The target is Ribonuclease VapC.
Target sequence, numbered from the first residue shown: MLVDTGPLVALFHARDRHHEAAKAILQSNPAALVSTWPVITEACHFLGQAGKRALLAFIRRGGLRLEGLTVDDVPQIDELLVRYEKMDFADATLVLAAEKTGISEIFTVDRRDFETHRTRSGRRFRLLLA
Starting nanobody, numbered straight along the chain, not by an antibody scheme: QVQLQESGGGLVQAGGSLRLSCAASGSLLRFFPVGWYRQAPGKEREQVAGIDLLDDTTYADSVKGRFTISRDNDTVYLQMNSLKPEDTAVYYCAAAFPFGWFSEDDYDYWGQGTQVTVSS

Modelled complex:
Amino acid sequence: MLVDTGPLVALFHARDRHHEAAKAILQSNPAALVSTWPVITEACHFLGQAGKRALLAFIRRGGLRLEGLTVDDVPQIDELLVRYEKMDFADATLVLAAEKTGISEIFTVDRRDFETHRTRSGRRFRLLLA
Amino acid sequence: QVQLQESGGGLVQAGGSLRLSCAASGSLLRFFPVGWYRQAPGKEREQVAGIDLLDDTTYADSVKGRFTISRDNDTVYLQMNSLKPEDTAVYYCAAAFPFGWFSEDDYDYWGQGTQVTVSS
């Protein structure tokens, strides 16, 4: 499943209000975790040094796979930002990762983040909400 | 549910050695902080050793220098040397999802325990 900023902050910050719900989702859904570097950058903005180190160690050990971006991806990201006025860059990179991987499950803390978004083929996302 | 399985317990003479192993279904321990706990009859459960995702280790003062926690990808070990009758207890392996690692309340997964008995 693809993982958004909210669940990463919730998992790696014990006092986050979504901490226990995010743990419960992962315990119930043992799927491979996928995200993007812009999402990691956003998550690290909210984490203290211990949380950042734990997240990076988790990535290093293969707990979270990161889908890469190149300059060739920029036109598709721009198209997403035009189509979805409220979409930020990190969200756009997750929709792009969904296209590239064929994954349609997104782990998020807010239903509104991906509820209306679609792939190029018009596929809906299945949301796992913390 | 992830199930942890301890092995390597048994009866040993004082001064002897044992090596405990901890594994999980699906080889998931490489992603978790892991702790070894023990509980003797009539006593509270205590943390003996811990290893985090950065491979930083901690030990209870009572076992420091005698016990060594280590990780080999998906298996966590507790090497117990110079065993004493006071080390007699049920030993539990526990794992936490990547952020709580040294409080009993932070551990999400526990094994059934393995008995270690040290005779004088």
Everything here about structure and binding comes from computation; no assay has tested any of it.

## Mutant 1: aspartate in place of Leu53

The first template is the starting nanobody itself. Its Leu53, in CDR2, packs against the target's Phe58, and its backbone hydrogen-bonds to the target's Arg61. The mutation swaps this greasy side chain for a charged one.

Under the aspartate mutant, interaction with the target is predicted to be strongly disfavoured, so the template stays as it was. The model gives no reliable placement for Asp53, so its contacts cannot be read. A likely reason is that a negative charge is poorly suited to a spot beside a phenylalanine.

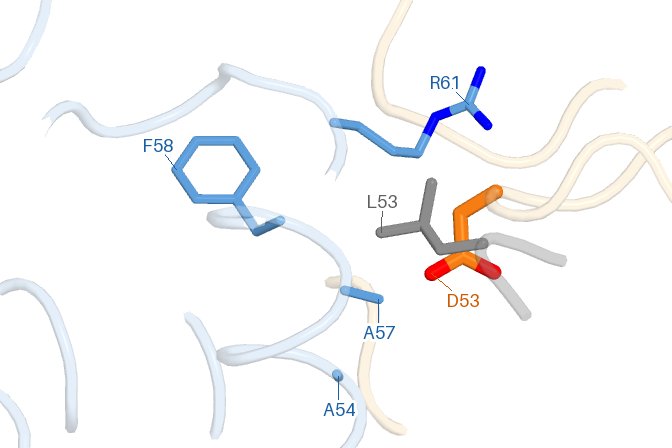
Close-up of aspartate in place of the binder's Leu53, with the old side chain in gray, the new one in orange, and the target's Ala54, Ala57, Phe58 and Arg61 in blue. Throughout, dashed lines are the polar contacts of just the one model drawn; the discussion ignores those that don't recur across predictions.

## Mutant 2: tryptophan in place of Leu54

Next door in CDR2, the template's Leu54 packs on the target's Arg53 and Ala57. Tryptophan is much larger and aromatic, and it can also form a hydrogen bond.

Regarding the target, the tryptophan mutant is predicted to be about as good a binder as the template, and it is not carried forward. The Trp54 side chain hydrogen-bonds to the backbone of the target's Arg53 and packs on Leu56, Ala57 and Arg60, while the binder's Leu53 also reaches Ala57. The extra contacts bring no predicted gain, perhaps because burying so large a side chain has costs of its own.

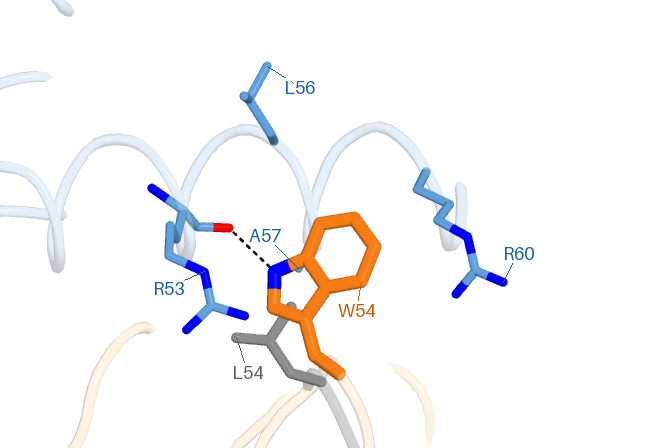
Close-up of tryptophan in place of the binder's Leu54, with the target's Arg53, Leu56, Ala57 and Arg60.

## Mutant 3: glutamate in place of Asp52, methionine in place of Leu54

Two CDR2 mutations arrive together. Asp52 has no steady contact with the target in the template; Leu54 packs on the target's Arg53 and Ala57. Glutamate keeps the charge of aspartate on a longer side chain, and methionine is a more flexible hydrophobe than leucine.

Where both mutations are made, this binder's affinity is predicted to slip, and the template is kept. Neither new side chain is placed reliably, so the contacts offer no explanation, and the pair cannot be split into one harmful and one harmless change.

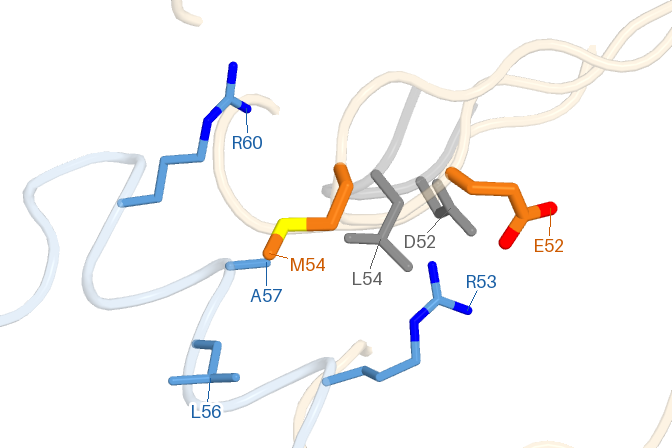
Close-up of methionine in place of the binder's Leu54, made together with glutamate in place of Asp52, with the target's Arg53, Leu56, Ala57 and Arg60.

## Mutant 4: leucine in place of Pro98

Pro98 lies in CDR3 and packs on two aromatic target residues, Phe12 and Phe58. Leucine is also hydrophobic, but more flexible.

Under the leucine mutant, interaction with the target is predicted to be essentially unaffected, and the template is not replaced. Leu98 keeps both phenylalanines and adds the target's Leu11. Around it, the binder's Phe97 trades Leu11 for Gln27, and the binder's Phe99 loses Phe12. Leucine probably serves because it preserves the hydrophobic character of the site.

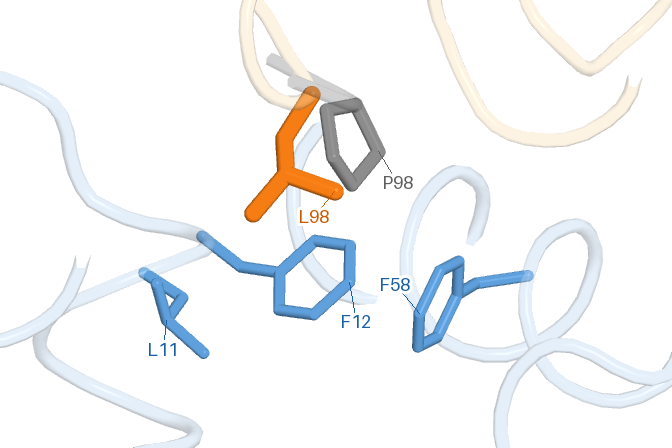
Close-up of leucine in place of the binder's Pro98, with the target's Leu11, Phe12 and Phe58.

## Mutant 5: serine in place of Pro98

The same position is tried with a small, polar side chain. In the template, Pro98 still packs on the target's Phe12 and Phe58.

Regarding the target, the serine mutant is predicted to be a worse binder than the template, which stays in place. Ser98 has no dependable position in the model. The likely problem is that serine offers little hydrophobic surface to two phenylalanines.

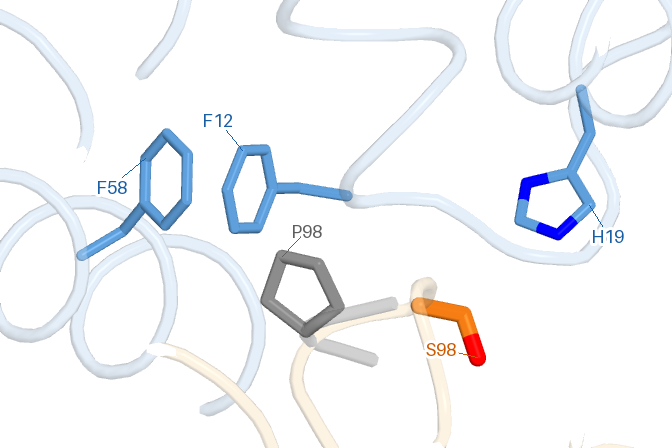
Close-up of serine in place of the binder's Pro98, the mutant laid onto the earlier design's pose, with the target's Phe12, His19 and Phe58.

## Mutant 6: glycine in place of Phe99

Phe99, also in CDR3, packs on the target's Phe12. Glycine removes the side chain altogether.

Where glycine is made at 99, this binder's affinity is predicted to climb, and the mutant becomes the new template. The packing on Phe12 is gone, but the backbone of Gly99 now hydrogen-bonds with the backbone of the target's Leu11. The binder's Phe97 shifts from Leu11 to Gln27. Losing the bulky ring may let the two backbones come closer.

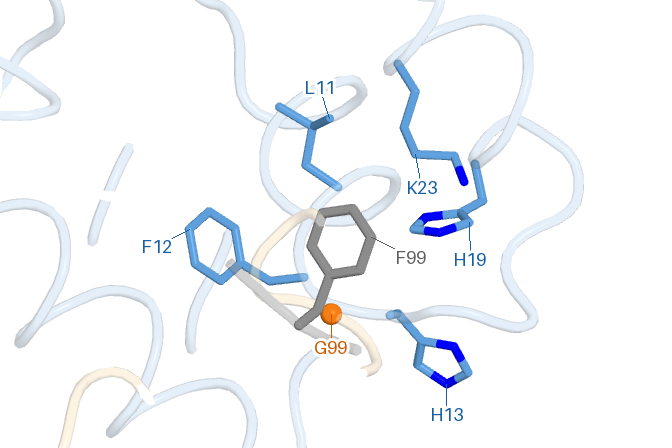
Close-up of glycine in place of the binder's Phe99, with the target's Leu11, Phe12, His13, His19 and Lys23.

## Mutant 7: leucine in place of Phe97

In the new template, Phe97 of CDR3 packs on the target's Lys23, Leu26 and Gln27. Leucine is hydrophobic too, but smaller and without a ring.

Under the leucine mutant, interaction with the target is predicted to be disfavoured, so the template holds. Leu97 touches the same three target residues. The visible loss is next door, where Gly99 gives up its backbone hydrogen bond with the target's Leu11. Whether that accounts for the result is unclear from the contacts.

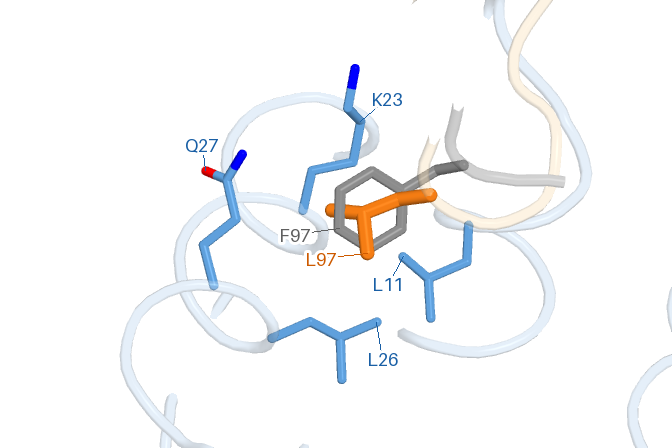
Close-up of leucine in place of the binder's Phe97, with the target's Leu11, Lys23, Leu26 and Gln27.

## Mutant 8: isoleucine in place of Leu28, leucine in place of Asp108

This mutant pairs a change in CDR1 with one in CDR3. Leu28 has no steady contact with the target. Asp108 forms a salt bridge with the target's Lys23 and packs against it.

Regarding the target, the double mutant is predicted to be a better binder than the template, and both mutations are carried forward. Leu108 packs on the target's Lys23, Leu26 and Gln27, and its backbone hydrogen-bonds to Gln27; Ile28 makes only marginal contact with Pro30. The whole pose shifts, bringing the binder's Phe31 onto Ala31 and Phe32 onto Pro30. Hydrophobic packing by Leu108 may outweigh the lost salt bridge, but the two mutations share the credit.

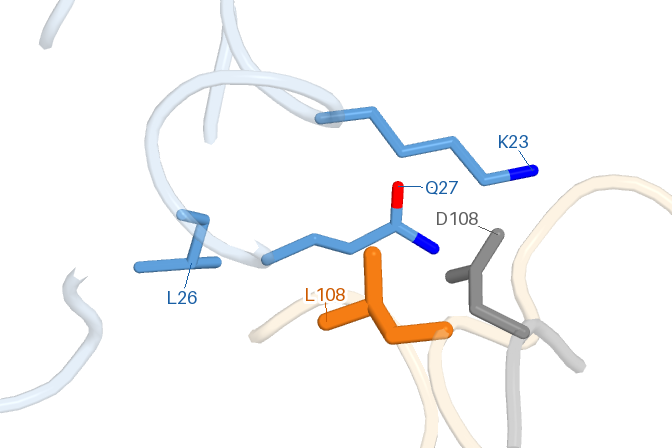
Close-up of leucine in place of the binder's Asp108, with the target's Lys23, Leu26 and Gln27.

## Mutant 9: serine in place of Leu53, tryptophan in place of Pro98

Leu53 now packs on the target's Ala57, Phe58 and Arg61, with its backbone still hydrogen-bonded to Arg61. Pro98 packs on the target's Phe12 and Phe58. One mutation shrinks a hydrophobe to a polar residue; the other enlarges one.

Where these two mutations are made, this binder's affinity is predicted to fall a long way, and the template is unchanged. Neither new side chain is placed reliably, so this mutant alone cannot say which change matters more.

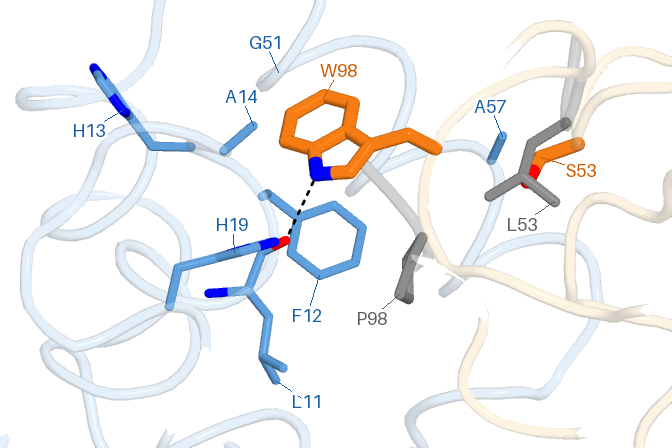
Close-up of tryptophan in place of the binder's Pro98 and serine in place of its Leu53, with the target's Leu11, Phe12, His13, Ala14, His19, Gly51 and Ala57.

## Mutant 10: asparagine in place of Leu108

Leu108 of the template packs on the target's Lys23, Leu26 and Gln27, and its backbone hydrogen-bonds to Gln27. Asparagine is similar in size but polar.

Under the asparagine mutant, interaction with the target is predicted to be disfavoured, and Leu108 remains in the template. Asn108 packs only on Gln27, and the CDR1 contacts of the binder's Phe31 with Ala31 and Phe32 with Pro30 disappear. Asparagine probably cannot replace leucine's hydrophobic packing.

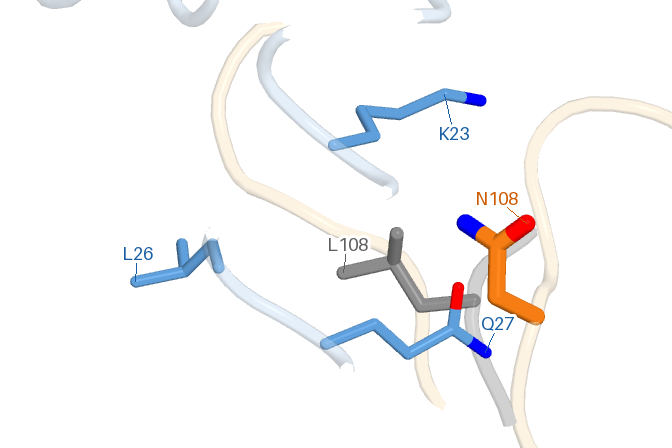
Close-up of asparagine in place of the binder's Leu108, with the target's Lys23, Leu26 and Gln27.

## Mutant 11: tryptophan in place of Pro98

Here the tryptophan at 98 is tested without the change at 53. The residue it replaces packs on the target's Phe12 and Phe58.

Regarding the target, the tryptophan mutant is predicted to be a far worse binder than the template, which is retained. Trp98 packs on Phe12, His13 and Ala14 but no longer on Phe58, and the binder's Phe31 and Phe32 again lose Ala31 and Pro30. Tryptophan is probably too bulky for this site. It is enough by itself for a large predicted loss, though that does not clear Ser53 of blame in the earlier pair.

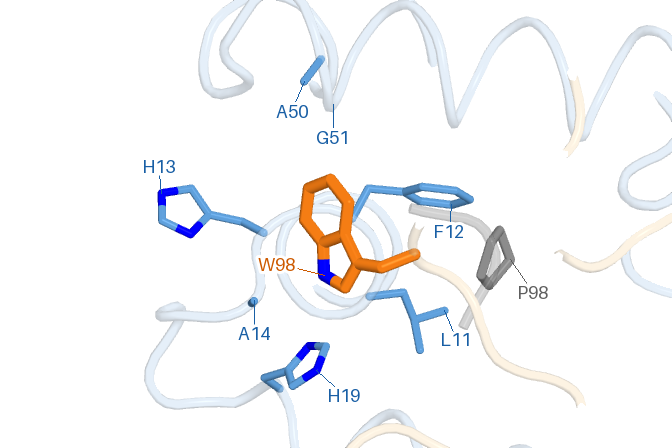
Close-up of tryptophan in place of the binder's Pro98, the old binder laid onto the new pose, with the target's Leu11, Phe12, His13, Ala14, His19, Ala50 and Gly51.

## Mutant 12: lysine in place of Tyr109

Tyr109, near the end of CDR3, packs on the target's Gln27, and its side chain hydrogen-bonds to the backbone of the target's Leu26. Lysine is long, flexible and positively charged.

Where lysine is made at 109, this binder's affinity is predicted to slip, and the template stands. Lys109 keeps no steady contact with the target. The likely reason is that lysine lacks the aromatic ring that packs on Gln27.

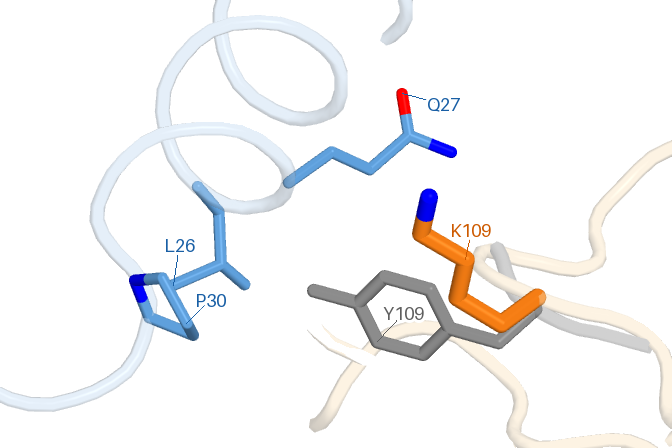
Close-up of lysine in place of the binder's Tyr109, with the target's Leu26, Gln27 and Pro30.

## Mutant 13: asparagine in place of Pro98

Position 98 is tried with another polar residue. Pro98 packs on the target's Phe12 and Phe58, while asparagine brings hydrogen-bonding ability.

Under the asparagine mutant, interaction with the target is predicted to be strongly disfavoured, and the template keeps its proline. The Asn98 side chain does hydrogen-bond to the backbone of Phe12, but its packing on both phenylalanines is gone. One polar contact probably does not repay the lost hydrophobic ones.

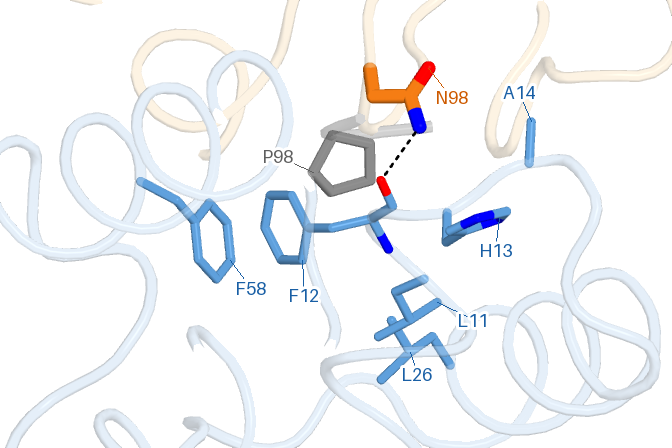
Close-up of asparagine in place of the binder's Pro98, with the target's Leu11, Phe12, His13, Ala14, Leu26 and Phe58.

## Mutant 14: serine in place of Phe97

In the current template, Phe97 packs on the target's Leu11, His19, Ala22 and Lys23. Serine gives up most of that surface for a small hydroxyl group.

Regarding the target, the serine mutant is predicted to be a better binder than the template, and it takes over that role. The Ser97 side chain hydrogen-bonds to the backbone of Leu11 and packs on Lys23. Nearby, the binder's Asp106 gains a salt bridge with Lys23, although Gly99 loses its backbone bond with Leu11. Serine's hydroxyl may help because it can form a hydrogen bond that neither phenylalanine nor leucine can.

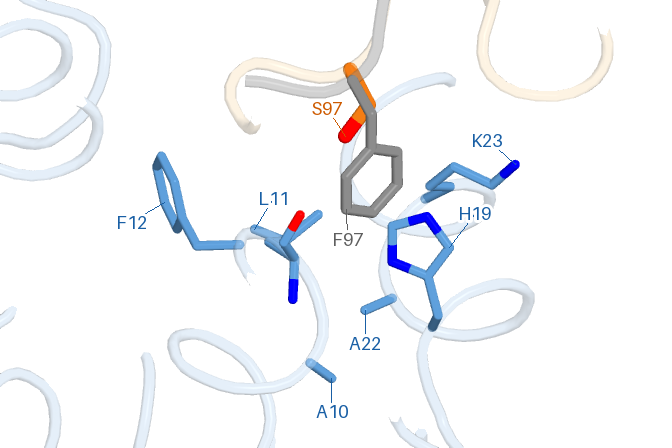
Close-up of serine in place of the binder's Phe97, with the target's Ala10, Leu11, Phe12, His19, Ala22 and Lys23.

## Mutant 15: phenylalanine in place of Leu53

Leu53 packs on the target's Ala57, Phe58 and Arg61, and its backbone hydrogen-bonds to Arg61. Phenylalanine stays hydrophobic but is larger and aromatic.

Where phenylalanine is made at 53, this binder's affinity is predicted to drop sharply, and the template is not replaced. Phe53 packs on Ala54 and Ala57 and keeps the backbone bond, but loses its packing on Phe58 and Arg61. Its ring is probably too large for the space leucine fills.

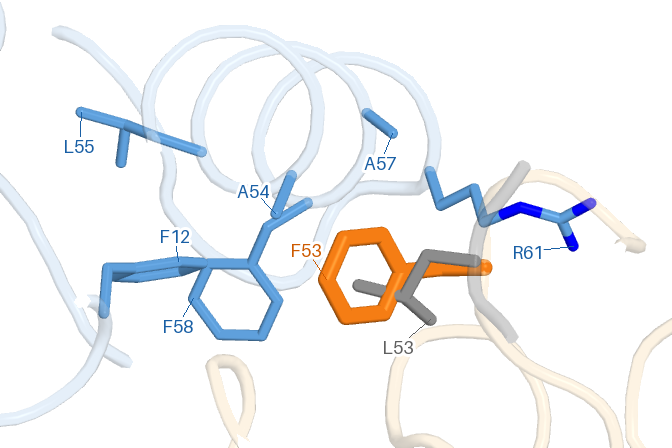
Close-up of phenylalanine in place of the binder's Leu53, with the target's Phe12, Ala54, Leu55, Ala57, Phe58 and Arg61.

## The final design

The best design overall is the serine-97 mutant. It carries four mutations from the start: Ile28, Ser97, Gly99 and Leu108. It is predicted to bind far better than the starting nanobody.

Final sequence: QVQLQESGGGLVQAGGSLRLSCAASGSILRFFPVGWYRQAPGKEREQVAGIDLLDDTTYADSVKGRFTISRDNDTVYLQMNSLKPEDTAVYYCAAASPGGWFSEDDYLYWGQGTQVTVSS

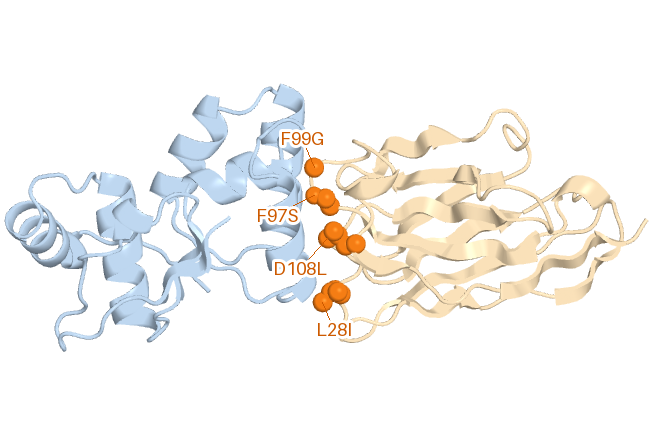
The whole final complex, with the target in pale blue, the binder in pale orange, and the side chains that differ from the start shown as orange spheres.

## What this target wants from a binder

The predictions favor a medium-sized aliphatic residue at binder position 53, against the target's Ala57, Phe58 and Arg61. Leucine holds that place; aspartate and phenylalanine are both predicted to be far worse, and serine fared badly only alongside Trp98. Position 54 looks more tolerant, since tryptophan matches leucine there; methionine's effect is tangled with Glu52.

At position 98, facing Phe12 and Phe58, the predictions favor a compact hydrophobe. Proline and leucine come out level, while polar serine and asparagine and bulky tryptophan all lose.

Elsewhere in CDR3, less bulk can help. Glycine is favored over phenylalanine at 99, and serine over phenylalanine at 97, where leucine did worse than phenylalanine in an earlier template. Near Lys23, Leu26 and Gln27, leucine at 108 is favored over asparagine; its advantage over aspartate was seen only together with Ile28. Tyrosine at 109 is favored over lysine.

Some contacts were never tested by mutation: Arg30 and Asp55 with the target's Arg61, Phe31 against Phe58 and the neighboring glycines, and Asp106 with Lys23 and His19. They are sensible to keep, but their importance is unproven. The binder's Arg71 sits near Arg61 with the same charge, a possible weak point that is also untested.

Above all, the predictions favor matching size and polarity to each spot and avoiding polar residues against the phenylalanines. More contacts do not guarantee a better binder.